# A nanobody against the sporulation protein YqfC

The surface this nanobody covers on YqfC, a sporulation protein from Amedibacillus dolichus, is formed mostly by β-strands from two stretches of the chain. It is a largely hydrophobic patch, mixed with a few polar and charged side chains.

Target sequence, possibly a single domain of the protein: MRAYSAMVKRILLHRGESVLSIHNNKILLEHYEQILFISTNRVKVVTDAAEIEFVGEHIQVLALEKNELLMEGILSQVRFQHVQ

Starting nanobody: QVQLQESGGGLVQPGGSLRLSCAASGFEFIILVAGWFRQAPGKEREFVAASLTVVGRTNYADSVKGRFTISTDNAKNTVYLQMNSLNSGDTAVYYCAAILRYSGGDLRRAKYDYWGQGTQVTVSS

Co-folded model of the target and the binder:
Amino acid sequence: MRAYSAMVKRILLHRGESVLSIHNNKILLEHYEQILFISTNRVKVVTDAAEIEFVGEHIQVLALEKNELLMEGILSQVRFQHVQ
Amino acid sequence: QVQLQESGGGLVQPGGSLRLSCAASGFEFIILVAGWFRQAPGKEREFVAASLTVVGRTNYADSVKGRFTISTDNAKNTVYLQMNSLNSGDTAVYYCAAILRYSGGDLRRAKYDYWGQGTQVTVSS
Repeated sequence: MRAYSAMVKRILLHRGESVLSIHNNKILLEHYEQILFISTNRVKVVTDAAEIEFVGEHIQVLALEKNELLMEGILSQVRFQHVQ
Repeated sequence: QVQLQESGGGLVQPGGSLRLSCAASGFEFIILVAGWFRQAPGKEREFVAASLTVVGRTNYADSVKGRFTISTDNAKNTVYLQMNSLNSGDTAVYYCAAILRYSGGDLRRAKYDYWGQGTQVTVSS
């Protein structure tokens, strides 16, 4: 159990209750609607509030369930584009 | 333009094996769901196998479980179907199918966006 994790970044996305959690090199996205693409350096996902693009290196999917996506990788950017 | 091209079909004796390949082109990203379907003359197209490629989760029709294995090579955007212990009921045109955008749900009932033209598999004595 990680009792002291120094930094947890959590972004509550509007009304859809999507939650993006980044801790060390793990990226958890809860309540996604659609995965648009995955590669080792770019991943793009749709939530009800925004499209989210992850840019980085060595990105790999650790788990993919109905509405949860867990990845690990070295991120350089996380881009948000609100959906109309 | 995204294209799927099957190969590896042919004539085989009962009990024999074939390996189908499906080469995908026009893709810049990983195929998220790959599937195989088949259609025999006078029958509706039926699900054979599917893979959620990034995590390797597979699903098979009951009629082929234990005999067929779907696999993928994501680096080459290629999907395979290893078919063993073939019988006359496996005679059909086999189609490769793909989904690039994944929304969750049952891989057997998913709406596949891209389809190959098919390859004939004939099992005869």

All structures and binding outcomes here are predicted, not measured. Numbering runs sequentially along each chain and follows no antibody scheme.

In the starting model, CDR1 and CDR3 meet the target between Gln34 and Ser39, while CDR2 covers the stretch from Val61 to Glu65. Each variant is made from the best design so far, the current lead, and compared with it.

## 1. Y102T

The model says Y102T greatly weakens the interface. In CDR3, Tyr102 makes a main-chain hydrogen bond with target Ile35 and rests against Ile35 and Leu64, bridging the two stretches. With threonine, no reliable complex emerges. Threonine could offer the same backbone bond, so the likely loss is the large ring. The starting design remains the current lead.

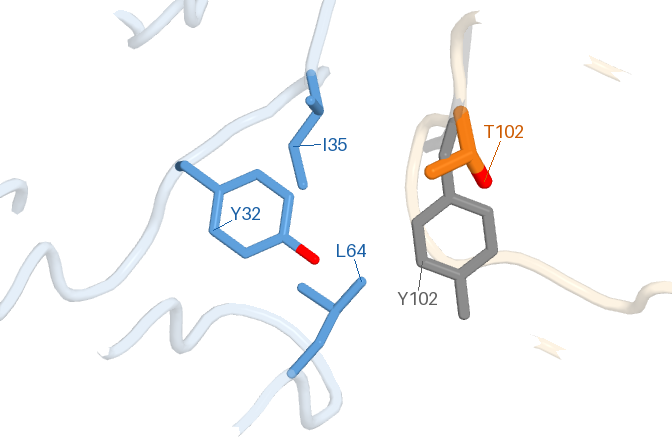
Y102T beside target Tyr32, Ile35 and Leu64, with the old side chain gray, the new one orange and target residues blue. These views use one predicted model apiece and draw its polar contacts as dashes; a bond that most other predictions lack is treated as absent in the text.

## 2. V54L

Judged against the current lead, V54L diminishes predicted binding. Val54 in CDR2 sits against target Val61, and the leucine variant cannot be placed with confidence. Both side chains are hydrophobic, which suggests a problem of shape: the longer leucine may not fit where valine does.

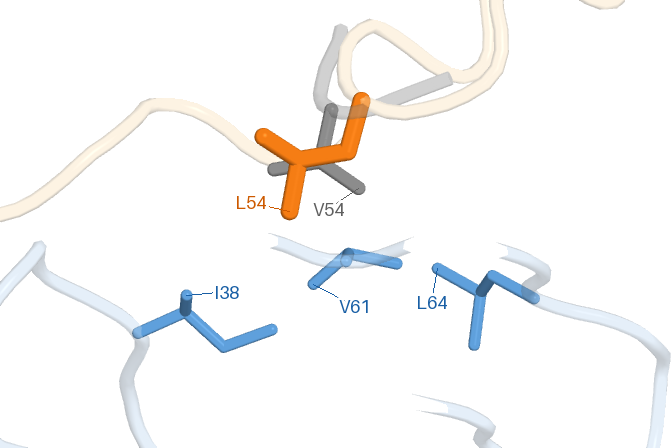
V54L with target Ile38, Val61 and Leu64.

## 3. V33I

With V33I applied, binding is expected to improve. Neither valine nor isoleucine at this CDR1 position keeps a steady contact with the target, so the contacts do not explain the gain. The extra methyl group may improve packing within the nanobody. V33I is carried forward.

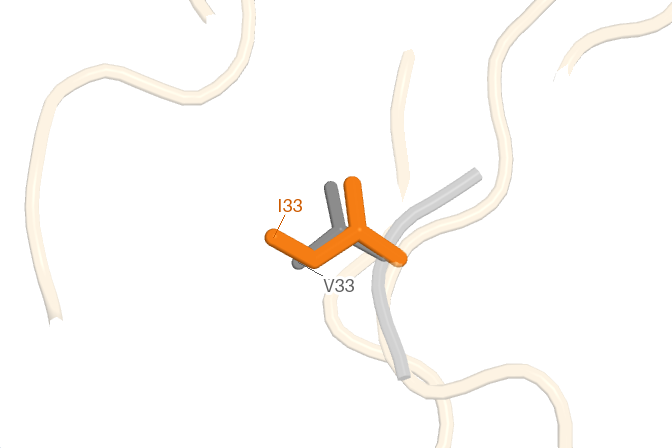
V33I, with no target residue near enough to draw.

## 4. I30S+T53P

In the model, I30S+T53P leaves a much weaker interface. Ile30 in CDR1 pairs its backbone with target Ile38 and packs against it, while Thr53 in CDR2 has no lasting target contact. The variant finds no dependable binding mode. Serine gives up hydrophobic bulk and proline may distort CDR2, but their effects cannot be separated.

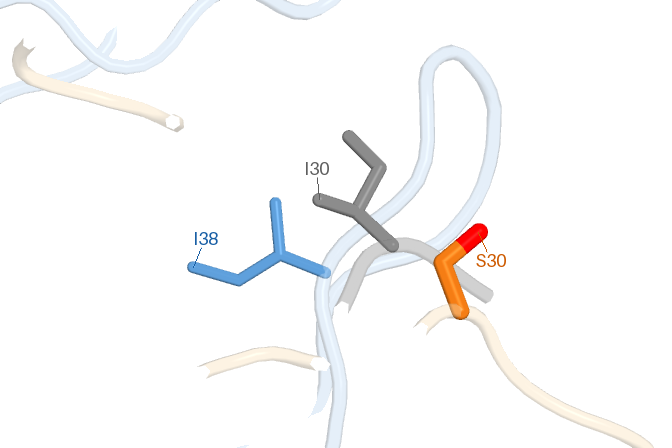
The I30S edit beside target Ile38.

## 5. G104T

Compared with the current lead, G104T lowers predicted binding. Gly104 in CDR3 only grazes target Lys66, whereas threonine packs against it, so closer contact is not necessarily better. Glycine may permit a loop conformation that a β-branched residue strains.

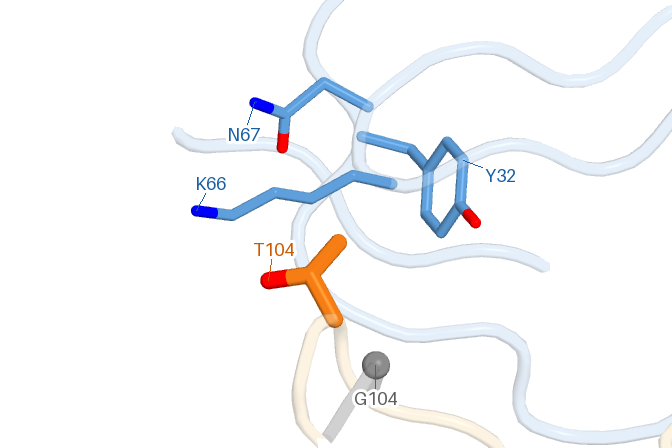
G104T with target Tyr32, Lys66 and Asn67.

## 6. E28R

With E28R in place, computed binding is reduced. This CDR1 residue merely brushes target Ser39 both before and after, which explains little. Target Arg42 lies nearby, however, and reversing the binder's charge plausibly turns attraction into repulsion.

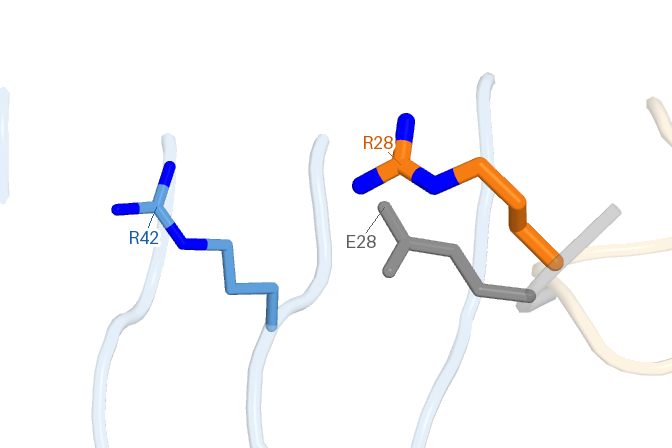
E28R near target Arg42.

## 7. I30S+Y102P

The model has I30S+Y102P weakening the interface severely. Binder Ile30 and Tyr102 pair backbone to backbone with target Ile38 and Ile35, respectively, and both add hydrophobic packing. The variant has no convincing placement. Proline lacks an amide hydrogen and the aromatic ring, and serine is small and polar, so either edit could be responsible.

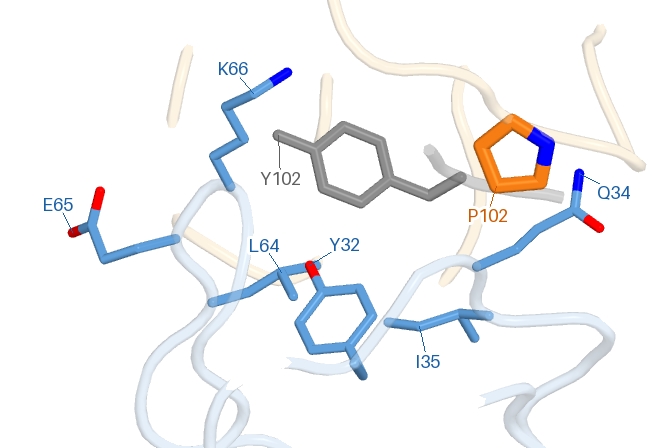
Y102P, with the variant superposed on the earlier design's pose, among target residues including Gln34, Ile35 and Leu64.

## 8. F29Y

Set against the current lead, F29Y leaves predicted binding about the same. Phe29 in CDR1 lies on target Phe37, Ile38 and Ser39, and tyrosine keeps the packing with Phe37 and Ile38. The ring seems to be what matters, with no evident benefit from the hydroxyl. Phe29 stays.

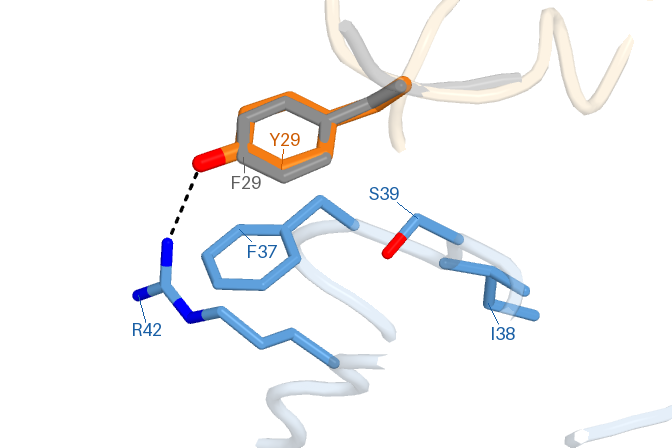
F29Y with target Phe37, Ile38, Ser39 and Arg42.

## 9. R57Y

With R57Y applied, binding is expected to fall sharply. Arg57 in CDR2 donates a hydrogen bond to the backbone of target Leu64 and forms a salt bridge with Glu65. The tyrosine variant yields no trustworthy complex, probably because a neutral, rigid ring cannot replace arginine's charge and flexible reach.

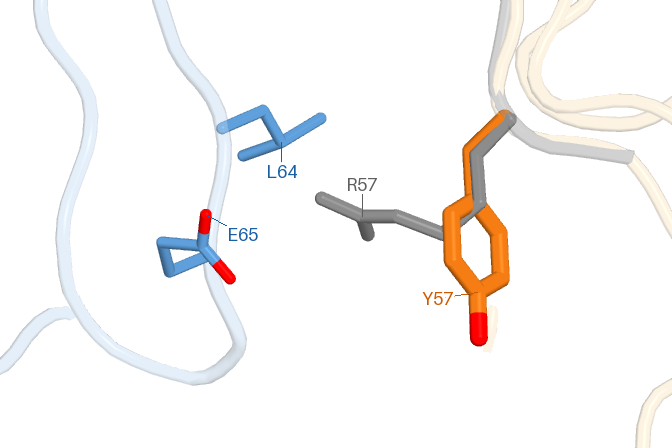
R57Y, with the variant superposed on the earlier design's pose, beside target Leu64 and Glu65.

## 10. F29D

The model says F29D weakens the interface substantially. The binder loses the ring that covers target Phe37, Ile38 and Ser39, and its position becomes uncertain. Since tyrosine is tolerated here, the likely trouble is putting a short, charged side chain against a mostly nonpolar surface.

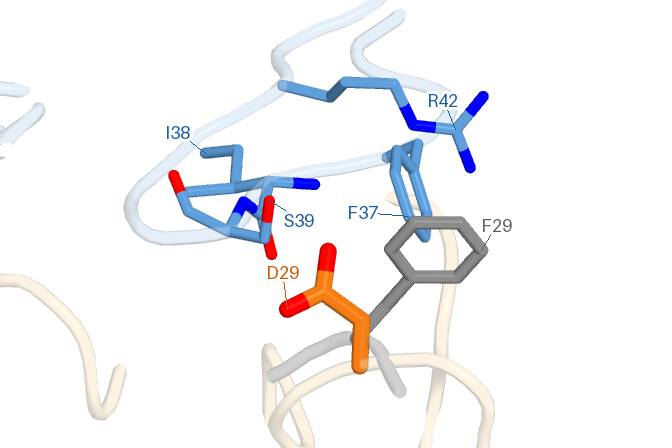
F29D with target Phe37, Ile38, Ser39 and Arg42.

## 11. L52F

Relative to the current lead, L52F gives far poorer predicted binding. Leu52 in CDR2 leans on target Leu64, and with phenylalanine the model settles on no clear arrangement. As at binder position 54, a larger hydrophobic residue does worse, suggesting that CDR2 has little room to spare.

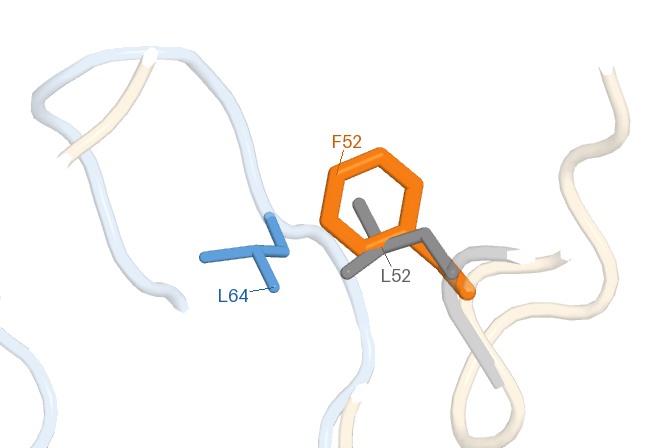
L52F beside target Leu64.

## 12. F29D+V54S

With F29D+V54S, computed binding drops steeply. Polar side chains replace binder Phe29, which covers target Phe37 through Ser39, and binder Val54, which meets target Val61. No reliable pose results. F29D alone already causes a large loss, so this says little about serine at position 54.

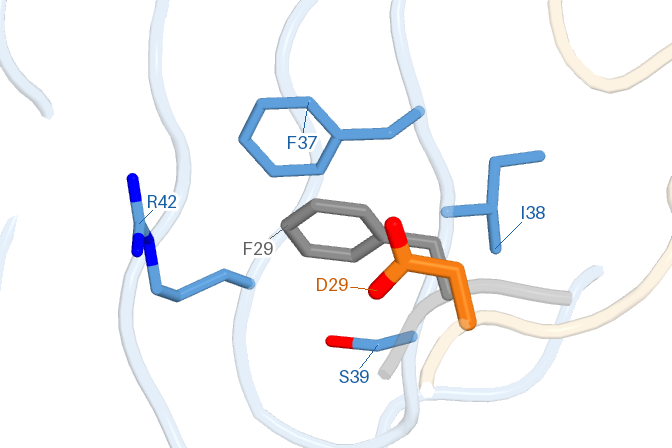
The F29D edit of this pair, with target Phe37, Ile38, Ser39 and Arg42.

## 13. L32I

According to the model, L32I strengthens the interface. Leucine and isoleucine at this CDR1 position both nestle against target Ile35 and Ile38. With size and partners unchanged, the gain may come from branching closer to the backbone, which suits an extended chain and could give a closer fit. L32I joins V33I in the current lead.

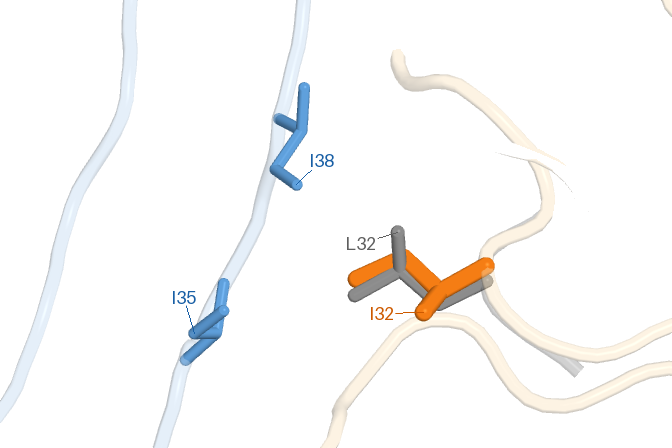
L32I with target Ile35 and Ile38.

## 14. I30Y+I32P

Judged against the current lead, I30Y+I32P greatly diminishes predicted binding. Binder Ile30 bonds to the backbone of target Ile38 and touches Ile38 and Ser39, while binder Ile32 lies against target Ile35 and Ile38. The variant cannot be positioned reliably. Tyrosine may crowd the site and proline may bend the paired backbone, but neither is tested alone.

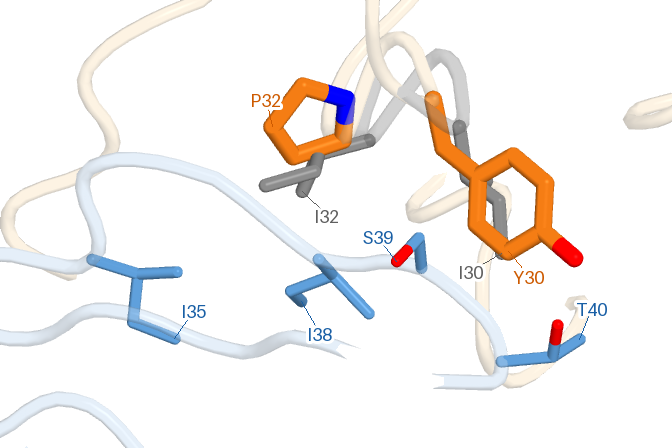
I30Y+I32P with target Ile35, Ile38, Ser39 and Thr40.

## 15. R101I

With R101I applied, binding is predicted to decline. Arg101 in CDR3 rests on target Leu36. Isoleucine contacts both Gln34 and Leu36, and binder Phe29 picks up target Ser39, so the contacts do not account for the loss. Perhaps the site suits a long side chain whose charged tip can stay in solvent.

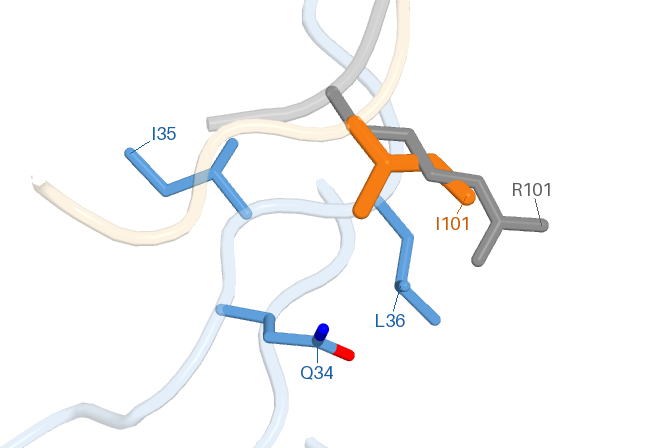
R101I with target Gln34, Ile35 and Leu36.

## 16. I99D+R109Y

The model says I99D+R109Y strengthens the interface. Neither CDR3 position holds a steady target contact before or after, although binder Phe29 gains packing against target Ser39. That contact also appears with R101I, so it is unlikely to be the whole explanation. Loop shape or the lower net charge may contribute, and neither edit can be credited alone. Both are carried forward.

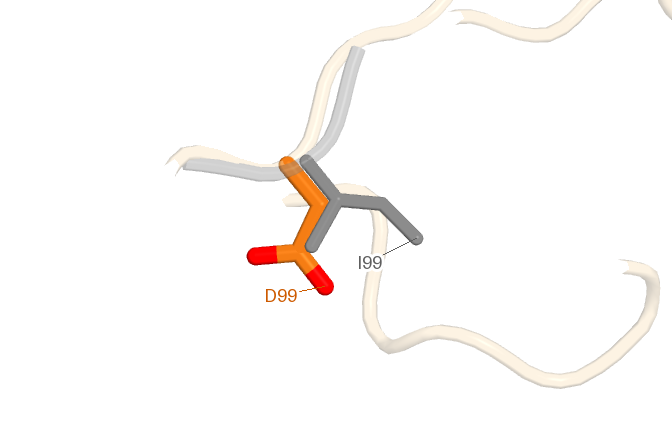
The I99D edit, with no target residue near enough to draw.

## The final design

The best design of the run carries L32I+V33I+I99D+R109Y. Its predicted binding is far better than that of the start, though the modelled interface is only moderately confident.

Final nanobody: QVQLQESGGGLVQPGGSLRLSCAASGFEFIIIIAGWFRQAPGKEREFVAASLTVVGRTNYADSVKGRFTISTDNAKNTVYLQMNSLNSGDTAVYYCAADLRYSGGDLRYAKYDYWGQGTQVTVSS

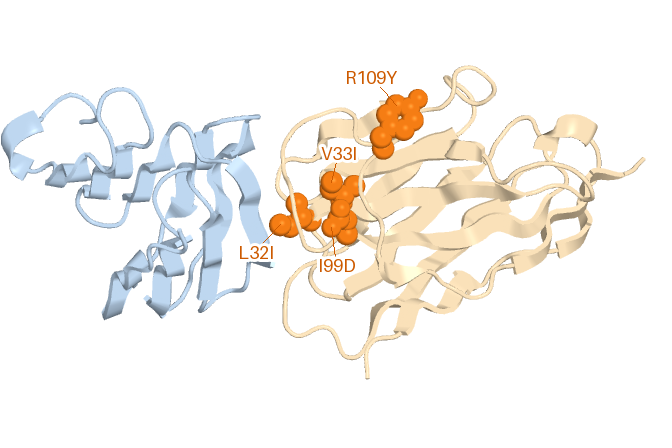
The final complex, with the target pale blue, the binder pale orange and side chains that differ from the start as orange spheres.

## What this target wants from a binder

The predictions favor a binder that pairs its backbone with target Ile35 and Ile38, through Tyr102 and Ile30, and covers the adjoining hydrophobic surface. That means keeping the Tyr102 ring across target Ile35 and Leu64, an aromatic residue at binder position 29 against target Phe37, and isoleucine in preference to leucine at binder position 32. In CDR2, modest aliphatic side chains at Leu52, Val54 and the untested Val55 suit target Val61, Ala63 and Leu64.

Around this core, the models favor complementary charges. Binder Arg57 pairs with target Glu65, and in the final complex binder Glu28 forms a salt bridge with target Arg42. In CDR3, Arg101 and Gly104 fare better than their tested replacements, and Ser103, never varied, hydrogen-bonds to target Gln34. Binder Ile33 and the Asp99 and Tyr109 pair appear to help indirectly.

The predictions argue against enlarging binder positions 52 or 54, stripping the rings from 29 or 102, and removing or reversing the matched charges. Every proline variant also fares badly, though always in company with another edit.